# Fitting a helical minibinder to a myosin motor domain

Our target is a stretch of a myosin motor domain-containing protein from Bilateria, the bilaterally symmetric animals.

Here is the target sequence: MTVMGMSEEEQTQFLRVVMGVLHMGLITFVEKGNYAVVEDDQYLEFPAYLLGLDAAQLRRKLTSRVLDSKWGSRSETIEMQQNVEQANYIRDAWAKALYTRIFDRLVDVSRVCV

And here is the starting design, a minibinder of 71 residues: NKAAIMAAIKKLLKQLEKGFDEIFKIQKKLRKAKKKKNKKTAKKLEKELDKHAKKLIKTFKKIFKLLKKAA

Modelled complex:
């Protein structure tokens, strides 16, 4: 990002991230054995594409929780599946976090350019 | 002139915040309508969501133009 404002490419990438955040809000989940599964993969794959994320990793981040745990004398990463209510919270939390970063970035650019 | 540009940008940033809040509210209603399989309400909310999303993008583009002016 330059002091001279935002280039056309930077604006396009910014708007891609915005659209990705908005499309995350369209992701829905269904229960499979009390665990959340993405109902329609296209609603996951599109925001993953826009955000430049691996779709499988986005799915994992929305439907599971990674915990660092100490079983015995060693540190392990444990992946815990989430229910639909938890997946909805994770989706909304991610969307809000990304939205906040978009907002903060725009404020920072405005301070530098003006 | 830069003070006027910053004031205009701050006003547009407030509009963006309200736009995101409204979009998130509409999306919540849309997900509920789809869960209840209410196709009429879902289609109405999808149109409303599209309208607000387009307005949001236009607001971003206005900010981008002001940043270019200030540069």
């Amino acid at each position: 990002m330059t002091v001279m404002g935002m280039s056309e490419e930077e604006q396009t990438q910014f708007l891609r991230v915005v659209m990705g955040v908005l499309h995350m809000g369209l992701i829905t989940f269904v229960e499979k054995g009390n665990y959340a599964v993405v109902e329609d993969d296209q609603y996951l794959e599109f925001p993953a594409y826009l955000l430049g994320l691996d779709a499988a990793q986005l799915r994992r981040k929305l439907t599971s929780r990674v915990l660092d745990s100490k079983w015995g004398s060693r540190s392990e990463t444990i992946e815990m599946q989430q229910n639909v209510e938890q997946a909805n919270y994770i989706r909304d939390a991610w969307a809000k976090a990304l939205y906040t970063r978009i907002f903060d970035r725009l404020v920072d650019v405005s301070r530098v350019c003006v | 002139n830069k003070a006027a540009i910053m004031a205009a940008i701050k006003k547009l940033l407030k509009q963006l915040e309200k736009g995101f809040d409204e979009i998130f509210k509409i999306q919540k209603k849309l997900r509920k309508a789809k869960k209840k399989k209410n196709k009429k309400t879902a289609k109405k909310l999808e149109k409303e969501l599209d309208k607000h999303a387009k307005k949001l993008i236009k607001t971003f583009k206005k900010i981008f133009k002001l940043l270019k002016k200030a540069a």

The site is mostly helical. One target helix offers F14, L15, V18, M19 and L22, and another offers Y99, I102, F103 and L106. Around these largely nonpolar side chains sit polar and charged ones, such as Q11, R91, D92, K96 and S110. The binder lays two helices against this surface.

Every structure and outcome here is a computed prediction, and nothing is measured in an assay. Each candidate puts one binder mutation into the best design so far, which we'll call the parent sequence.

## Candidate 1: L13S

L13S leaves the binder's predicted hold on the target looser than that of the parent sequence. L13, on the binder's first helix, rests against the target's F103 and L106. Serine is short and polar, and it only grazes them. The likely cost is the nonpolar surface that leucine buries here, so we keep L13.

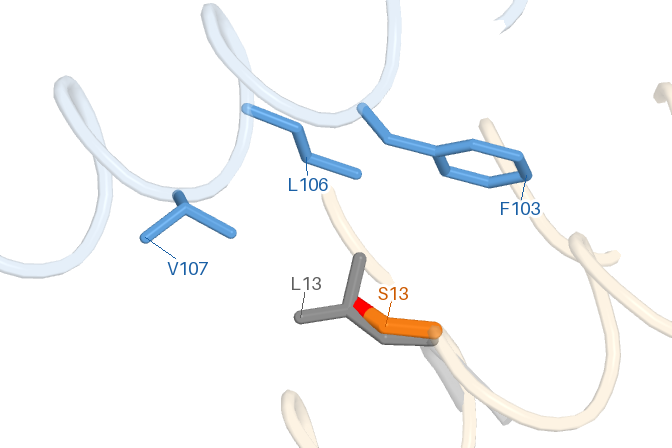
L13S beside the target's F103, L106 and V107, with the old side chain in gray, the new one in orange and target residues in blue. The close-ups each come from a single predicted structure, whose polar contacts are dashed; only those that persist from model to model count as bonds in the text.

## Candidate 2: I63L

If the binder undergoes I63L, its complex is predicted to form much less readily. Position 63 is on the second helix, and both side chains touch the target's L106. Elsewhere, the binder's L13 loses contact with the target's F103. These contacts hardly explain so large a drop. Perhaps the spot needs isoleucine's particular shape, which branches closer to the backbone. I63 stays.

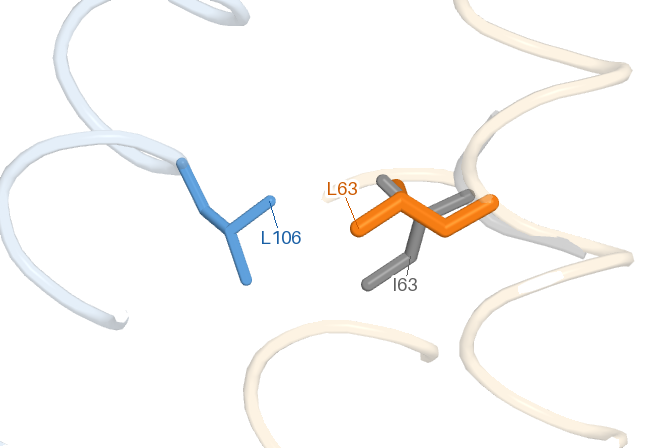
I63L with the target's L106.

## Candidate 3: E17N

With the parent sequence as the baseline, E17N raises predicted affinity. On the first helix, E17 scarcely reaches the target's Y99 and F103, whereas asparagine hydrogen bonds to Y99 and lies against F103. A shorter, neutral amide plausibly suits this aromatic patch better than a carboxylate does.

Other contacts shift too: the binder's F24 trades the target's Y99 for D92, and the binder's K61 meets the target's L15. We carry E17N forward in the new parent sequence.

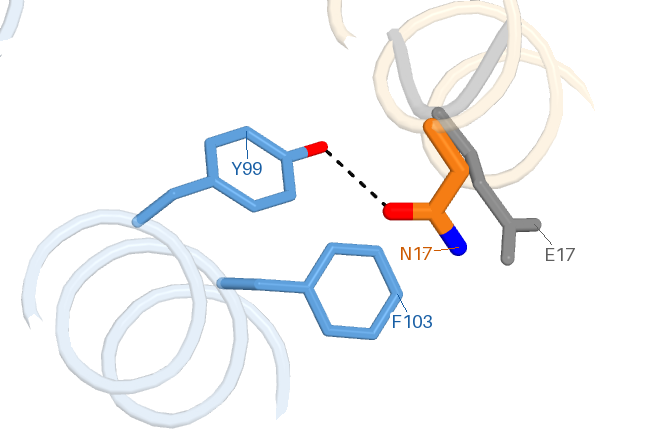
E17N next to the target's Y99 and F103.

## Candidate 4: L67M

For binding to the target, L67M is predicted to be roughly neutral. L67, near the end of the second helix, touches the target's M6, V109 and S110. Flexible methionine keeps those neighbors and reaches L106 and C113 as well. So a wider reach need not bring a better result, and the parent sequence is unchanged.

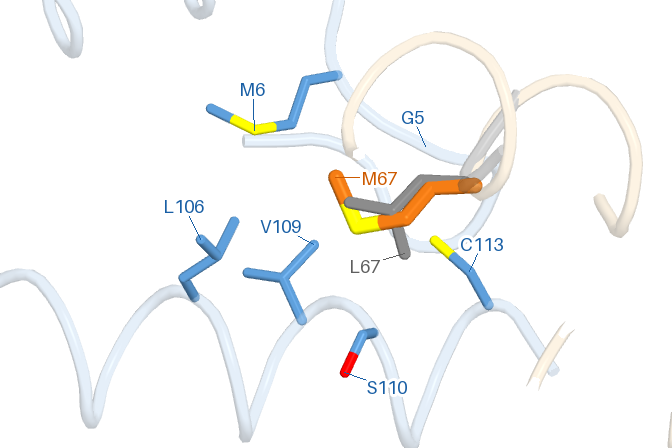
L67M among the target's M6, L106, V109, S110 and C113.

## Candidate 5: A71Q

The computed effect of A71Q on binding is about neutral. A71 is the binder's last residue and leans on the target's M4, in a loop. Glutamine keeps that contact and adds a hydrogen bond to the M4 backbone. At a chain end, such a bond may be little better than one to water. We stay with alanine.

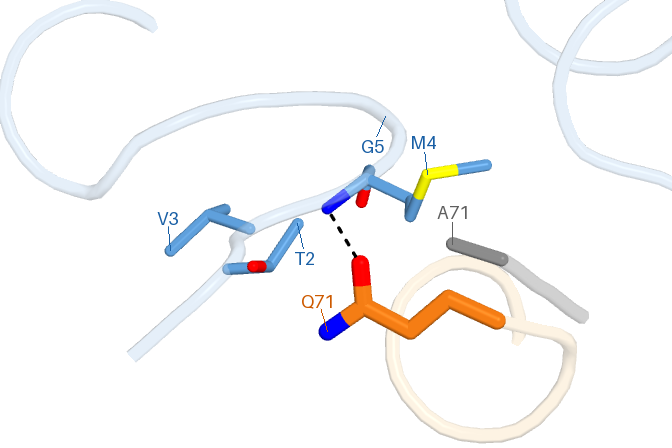
A71Q by the target's T2, V3, M4 and G5.

## Candidate 6: F20Y

F20Y tightens the modelled hold on the target relative to the parent sequence. F20, on the first helix, sits against the target's L22 and Y99. Tyrosine keeps both and extends to V21 and K96, while the binder's F60 also comes to touch Y99.

It seems the ring preserves the nonpolar fit while the hydroxyl lengthens it toward a more polar edge, though no hydrogen bond appears for it. F20Y joins E17N in the parent sequence.

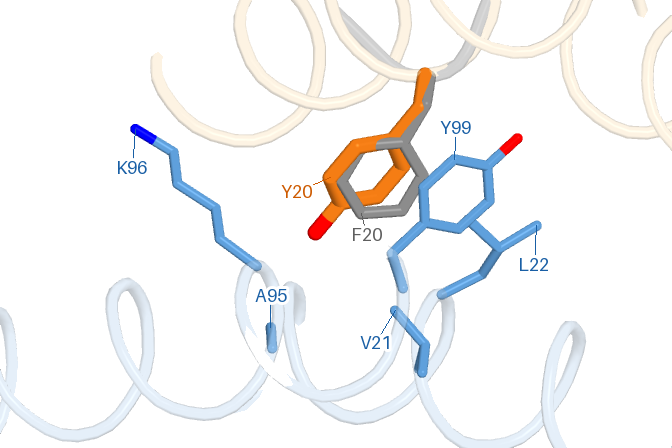
F20Y with the target's V21, L22, A95, K96 and Y99.

## Candidate 7: R31W

With R31W, we expect the complex to form less readily. Look at what R31 does from the first helix: it hydrogen bonds to the backbone of the target's G25, forms a salt bridge with D92, and lies along T28 and R91. Tryptophan merely brushes T28. Arginine's polar links apparently outweigh any repulsion from the like charge of R91, and we retain it.

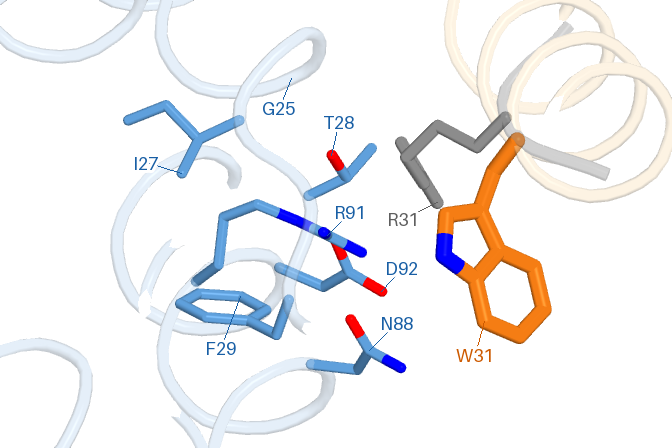
R31W near the target's G25, T28, R91 and D92.

## Candidate 8: L67F

L67F keeps predicted affinity near the level of the parent sequence. In this parent, L67 touches the target's M6 and S110. Phenylalanine adds L106, V109 and C113, while the binder's L13 slips away from the target's V107. As with methionine, there seems to be room for a larger side chain but little reward for it. We don't adopt the mutation.

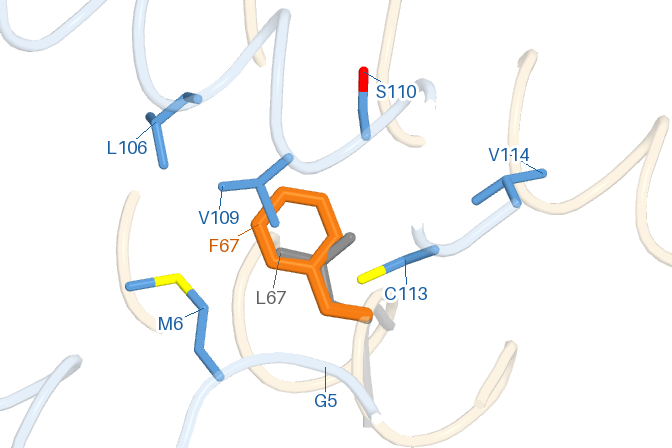
L67F among the target's M6, L106, V109, S110 and C113.

## Candidate 9: L67N

L67N comes out about neutral for predicted binding. Asparagine gives up the target's M6 but stays against S110 and hydrogen bonds to it. Around it, the binder's own M6 leaves the target's S110 and V114 for V112, which the binder's I9 also meets, and the binder's F64 reaches the target's L106. This end of the interface appears able to rearrange around quite different chemistry. Leucine remains.

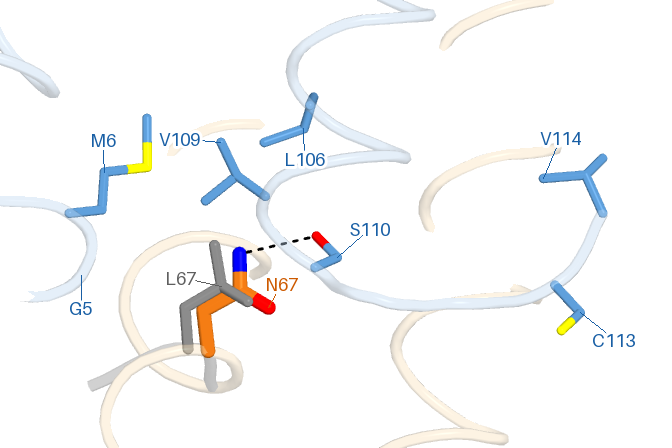
L67N with the target's M6, V109, S110 and C113.

## Candidate 10: F64I

The predicted effect of F64I on binding is negative. From the second helix, F64 spans the target's M6, Q11, F14 and L15. Isoleucine reaches only Q11 and L15. Its neighbors shuffle, with the binder's I57 moving from the target's L15 and M19 to V18, and the binder's F60 swapping L15 for F14. Being nonpolar is probably not enough here without the breadth of a ring, so F64 stays.

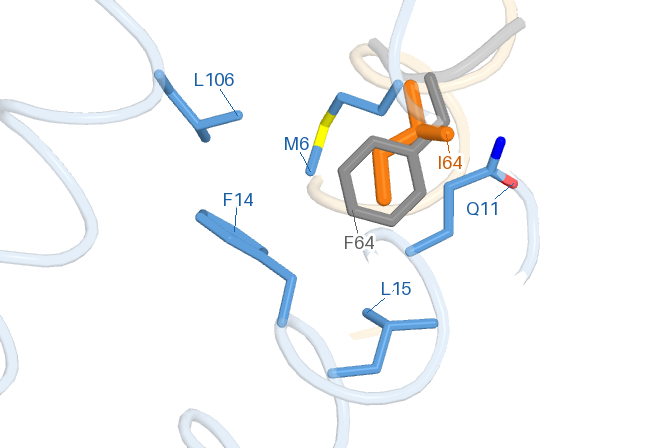
F64I facing the target's M6, Q11, F14 and L15.

## Candidate 11: Q27K

Against the parent sequence, Q27K leaves the predicted hold far looser. Q27, on the first helix, hydrogen bonds to the backbone of the target's L22 and lies against G25. Lysine does both as well, so its own contacts don't explain the drop.

Nearby, though, the binder's F24 loses the target's K96, and the binder's R31 loses the target's T28. Added length and positive charge, just a turn from R31, may unsettle the region. We keep glutamine.

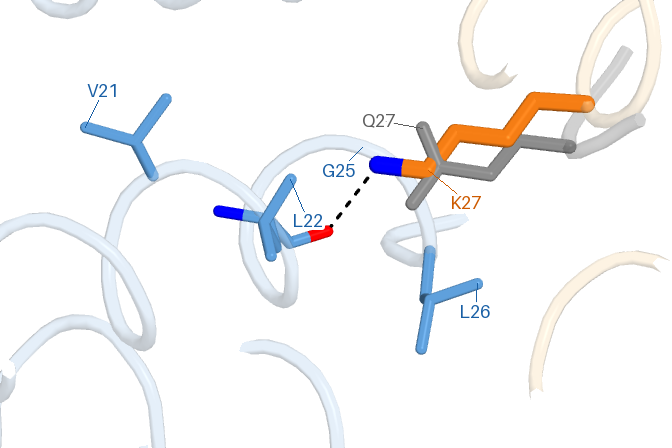
Q27K at the target's V21, L22, G25 and L26.

## Candidate 12: L67M

If the binder undergoes L67M, now with Y20 present, its complex is predicted to form about as readily. Methionine holds leucine's contacts with the target's M6 and S110 and adds L106 and V109. The binder's F60 and F64 pick up the target's F14 and L106 respectively, while the binder's M6 loses S110. The position again looks tolerant, and the parent sequence stands.

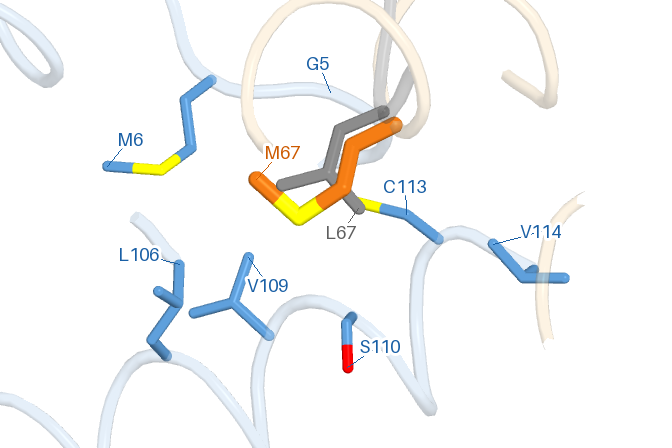
L67M in the Y20 background, with the target's M6, L106, V109 and S110.

## Candidate 13: L16A

Taking the parent sequence as the baseline, L16A leaves computed affinity about level. L16, on the first helix, hydrogen bonds to the target's Y99 through its backbone, and alanine does the same. That is presumably why the side chain can shrink at little cost. The binder's F60 shifts from the target's L15 and I102 toward F14, with no clear consequence. L16 is retained.

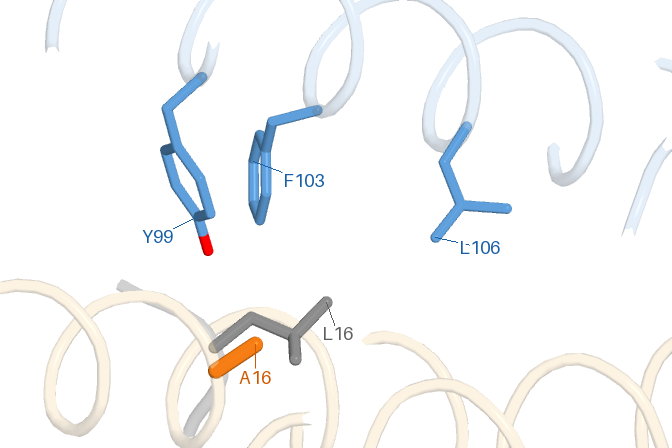
L16A near the target's Y99, F103 and L106.

## Candidate 14: L56T

For binding, L56T is predicted to be detrimental. L56, on the second helix, meets the target's L22. Threonine loses that contact and only skims V18 and Y99. Over on the first helix, Y20 loses the target's V21 and F24 loses the target's K96. A short, polar side chain likely leaves L22 poorly covered and may offer less support to the other binder helix. We keep leucine.

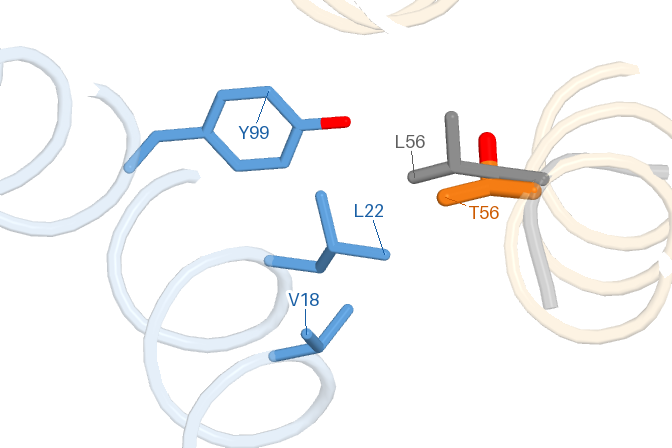
L56T with the target's V18, L22 and Y99.

## Candidate 15: F64S

The effect of F64S on modelled binding is negative. Serine stays beside the target's Q11 and hydrogen bonds to it, but abandons phenylalanine's contacts with M6, F14 and L15. The binder's F60 also loses L15, while the binder's K68 gains a salt bridge with the target's E8. The new polar links apparently cannot replace the ring's coverage, which fits what isoleucine shows. F64 remains.

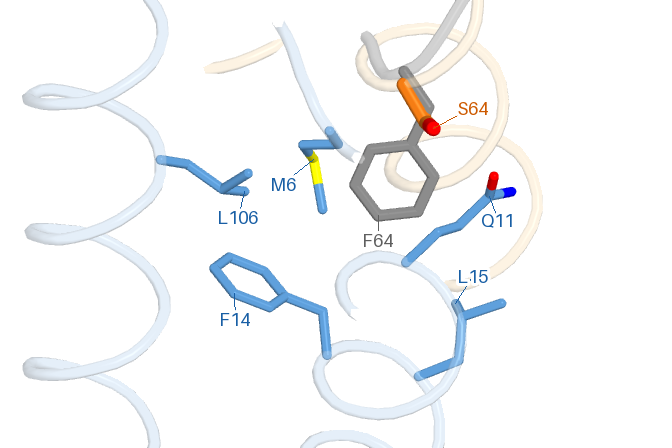
F64S facing the target's M6, Q11, F14 and L15.

## Candidate 16: Q27R

Q27R greatly loosens the predicted hold compared with the parent sequence. Arginine preserves glutamine's hydrogen bond to the backbone of the target's L22 and its contact with G25, and even adds packing against L22. Yet, just as with lysine, the binder's F24 and R31 lose the target's K96 and T28. The repetition suggests that a long, positive side chain disturbs this corner. Q27 stays.

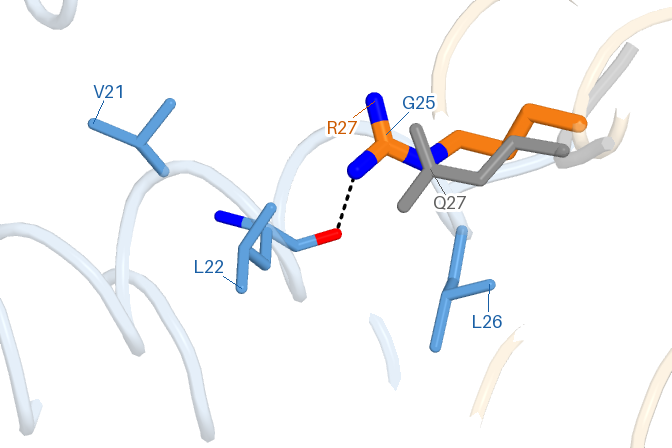
Q27R at the target's V21, L22, G25 and L26.

## Candidate 17: I5M

With I5M, the complex is expected to form about as readily as before. I5, early in the first helix, makes only glancing contact with the target's V114, and methionine has no lasting contact with the target. Elsewhere, the binder's F60 gains the target's F14 and L67 loses the target's M6. Position 5 seems to contribute little to the interface, and we leave it alone.

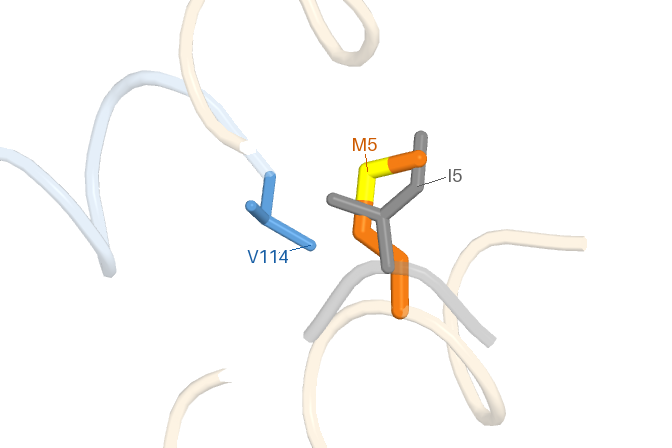
I5M and the target's V114.

## Candidate 18: L13V

Relative to the parent sequence, L13V lowers predicted affinity. In this parent, L13 touches the target's F103, L106 and V107, but valine reaches only F103. The binder's M6 also loses the target's S110. Taken with the serine result, this suggests that the position needs leucine's reach as well as its nonpolar character. L13 stays.

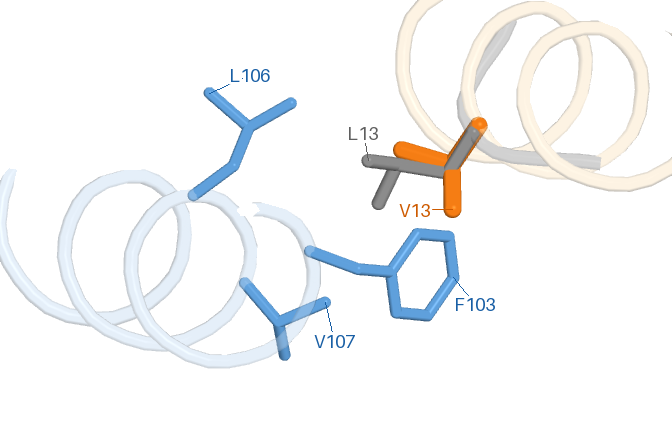
L13V beside the target's F103, L106 and V107.

## Candidate 19: I63R

I63R is predicted to be strongly detrimental to binding. Isoleucine rests against the target's L106, but with arginine the binder cannot be placed with any confidence, so we have no new contacts to trust. A long, charged side chain is plausibly a poor match for this nonpolar spot. Since even leucine fares badly, shape probably matters too. We keep I63.

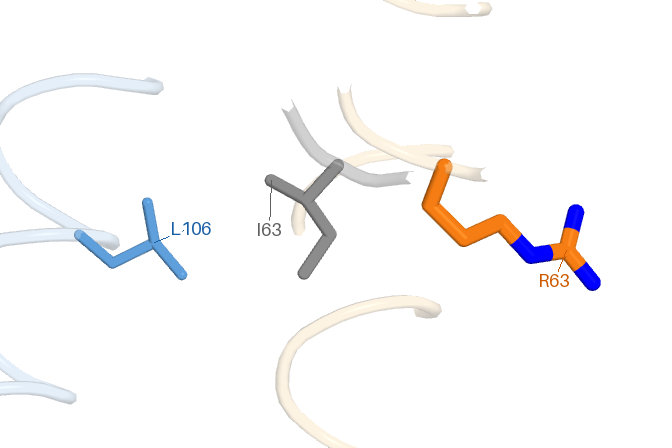
I63R laid onto the pose of the parent sequence, beside the target's L106.

## The resulting design

The best design overall is candidate 6, which carries E17N and F20Y. It is predicted to bind far better than the starting design, and its modelled interface is a confident one.

Here is its sequence: NKAAIMAAIKKLLKQLNKGYDEIFKIQKKLRKAKKKKNKKTAKKLEKELDKHAKKLIKTFKKIFKLLKKAA

Notice that N17 still lies against the target's F103 in this design, but its hydrogen bond to Y99 no longer appears. We should be wary of crediting that bond alone for the gain from E17N.

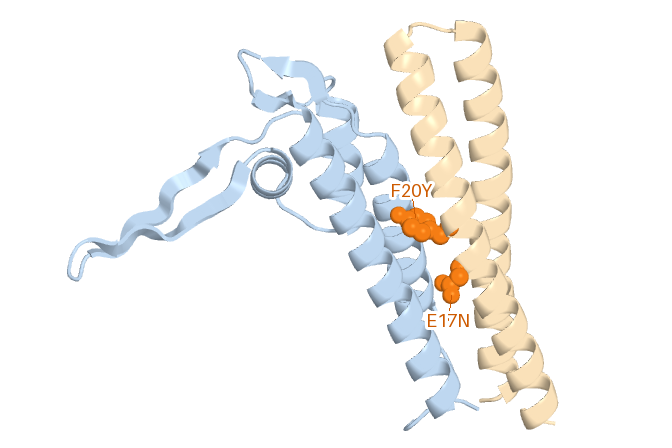
The whole final complex, with the target in pale blue, the binder in pale orange and the side chains changed from the start, N17 and Y20, as orange spheres.

## What this target wants

The predictions favor a nonpolar center built from side chains of the right size and shape. On the binder, that means leucine at 13 against the target's F103 and L106, leucine at 56 against L22, isoleucine at 63 against L106, and a broad ring at 64 over M6, F14 and L15. They disfavor smaller or polar replacements at 13, 56 and 64, and strongly disfavor both leucine and arginine at 63. The binder's F60 is also central, but no candidate tests it.

Beside the target's Y99 and F103, they favor neutral asparagine over glutamate at binder position 17. At 20, they favor tyrosine over phenylalanine, reaching toward the target's V21 and K96. Near the target's G25, they favor glutamine at 27, where lysine and arginine are to be avoided, and arginine over tryptophan at 31, paired with the target's D92.

Binder positions 5, 16, 67 and 71 tolerate the mutations tried, and extra contacts there bring no clear predicted gain. What the predictions favor, then, is keeping the nonpolar center and the Q27 and R31 links intact, with asparagine at 17 and tyrosine at 20.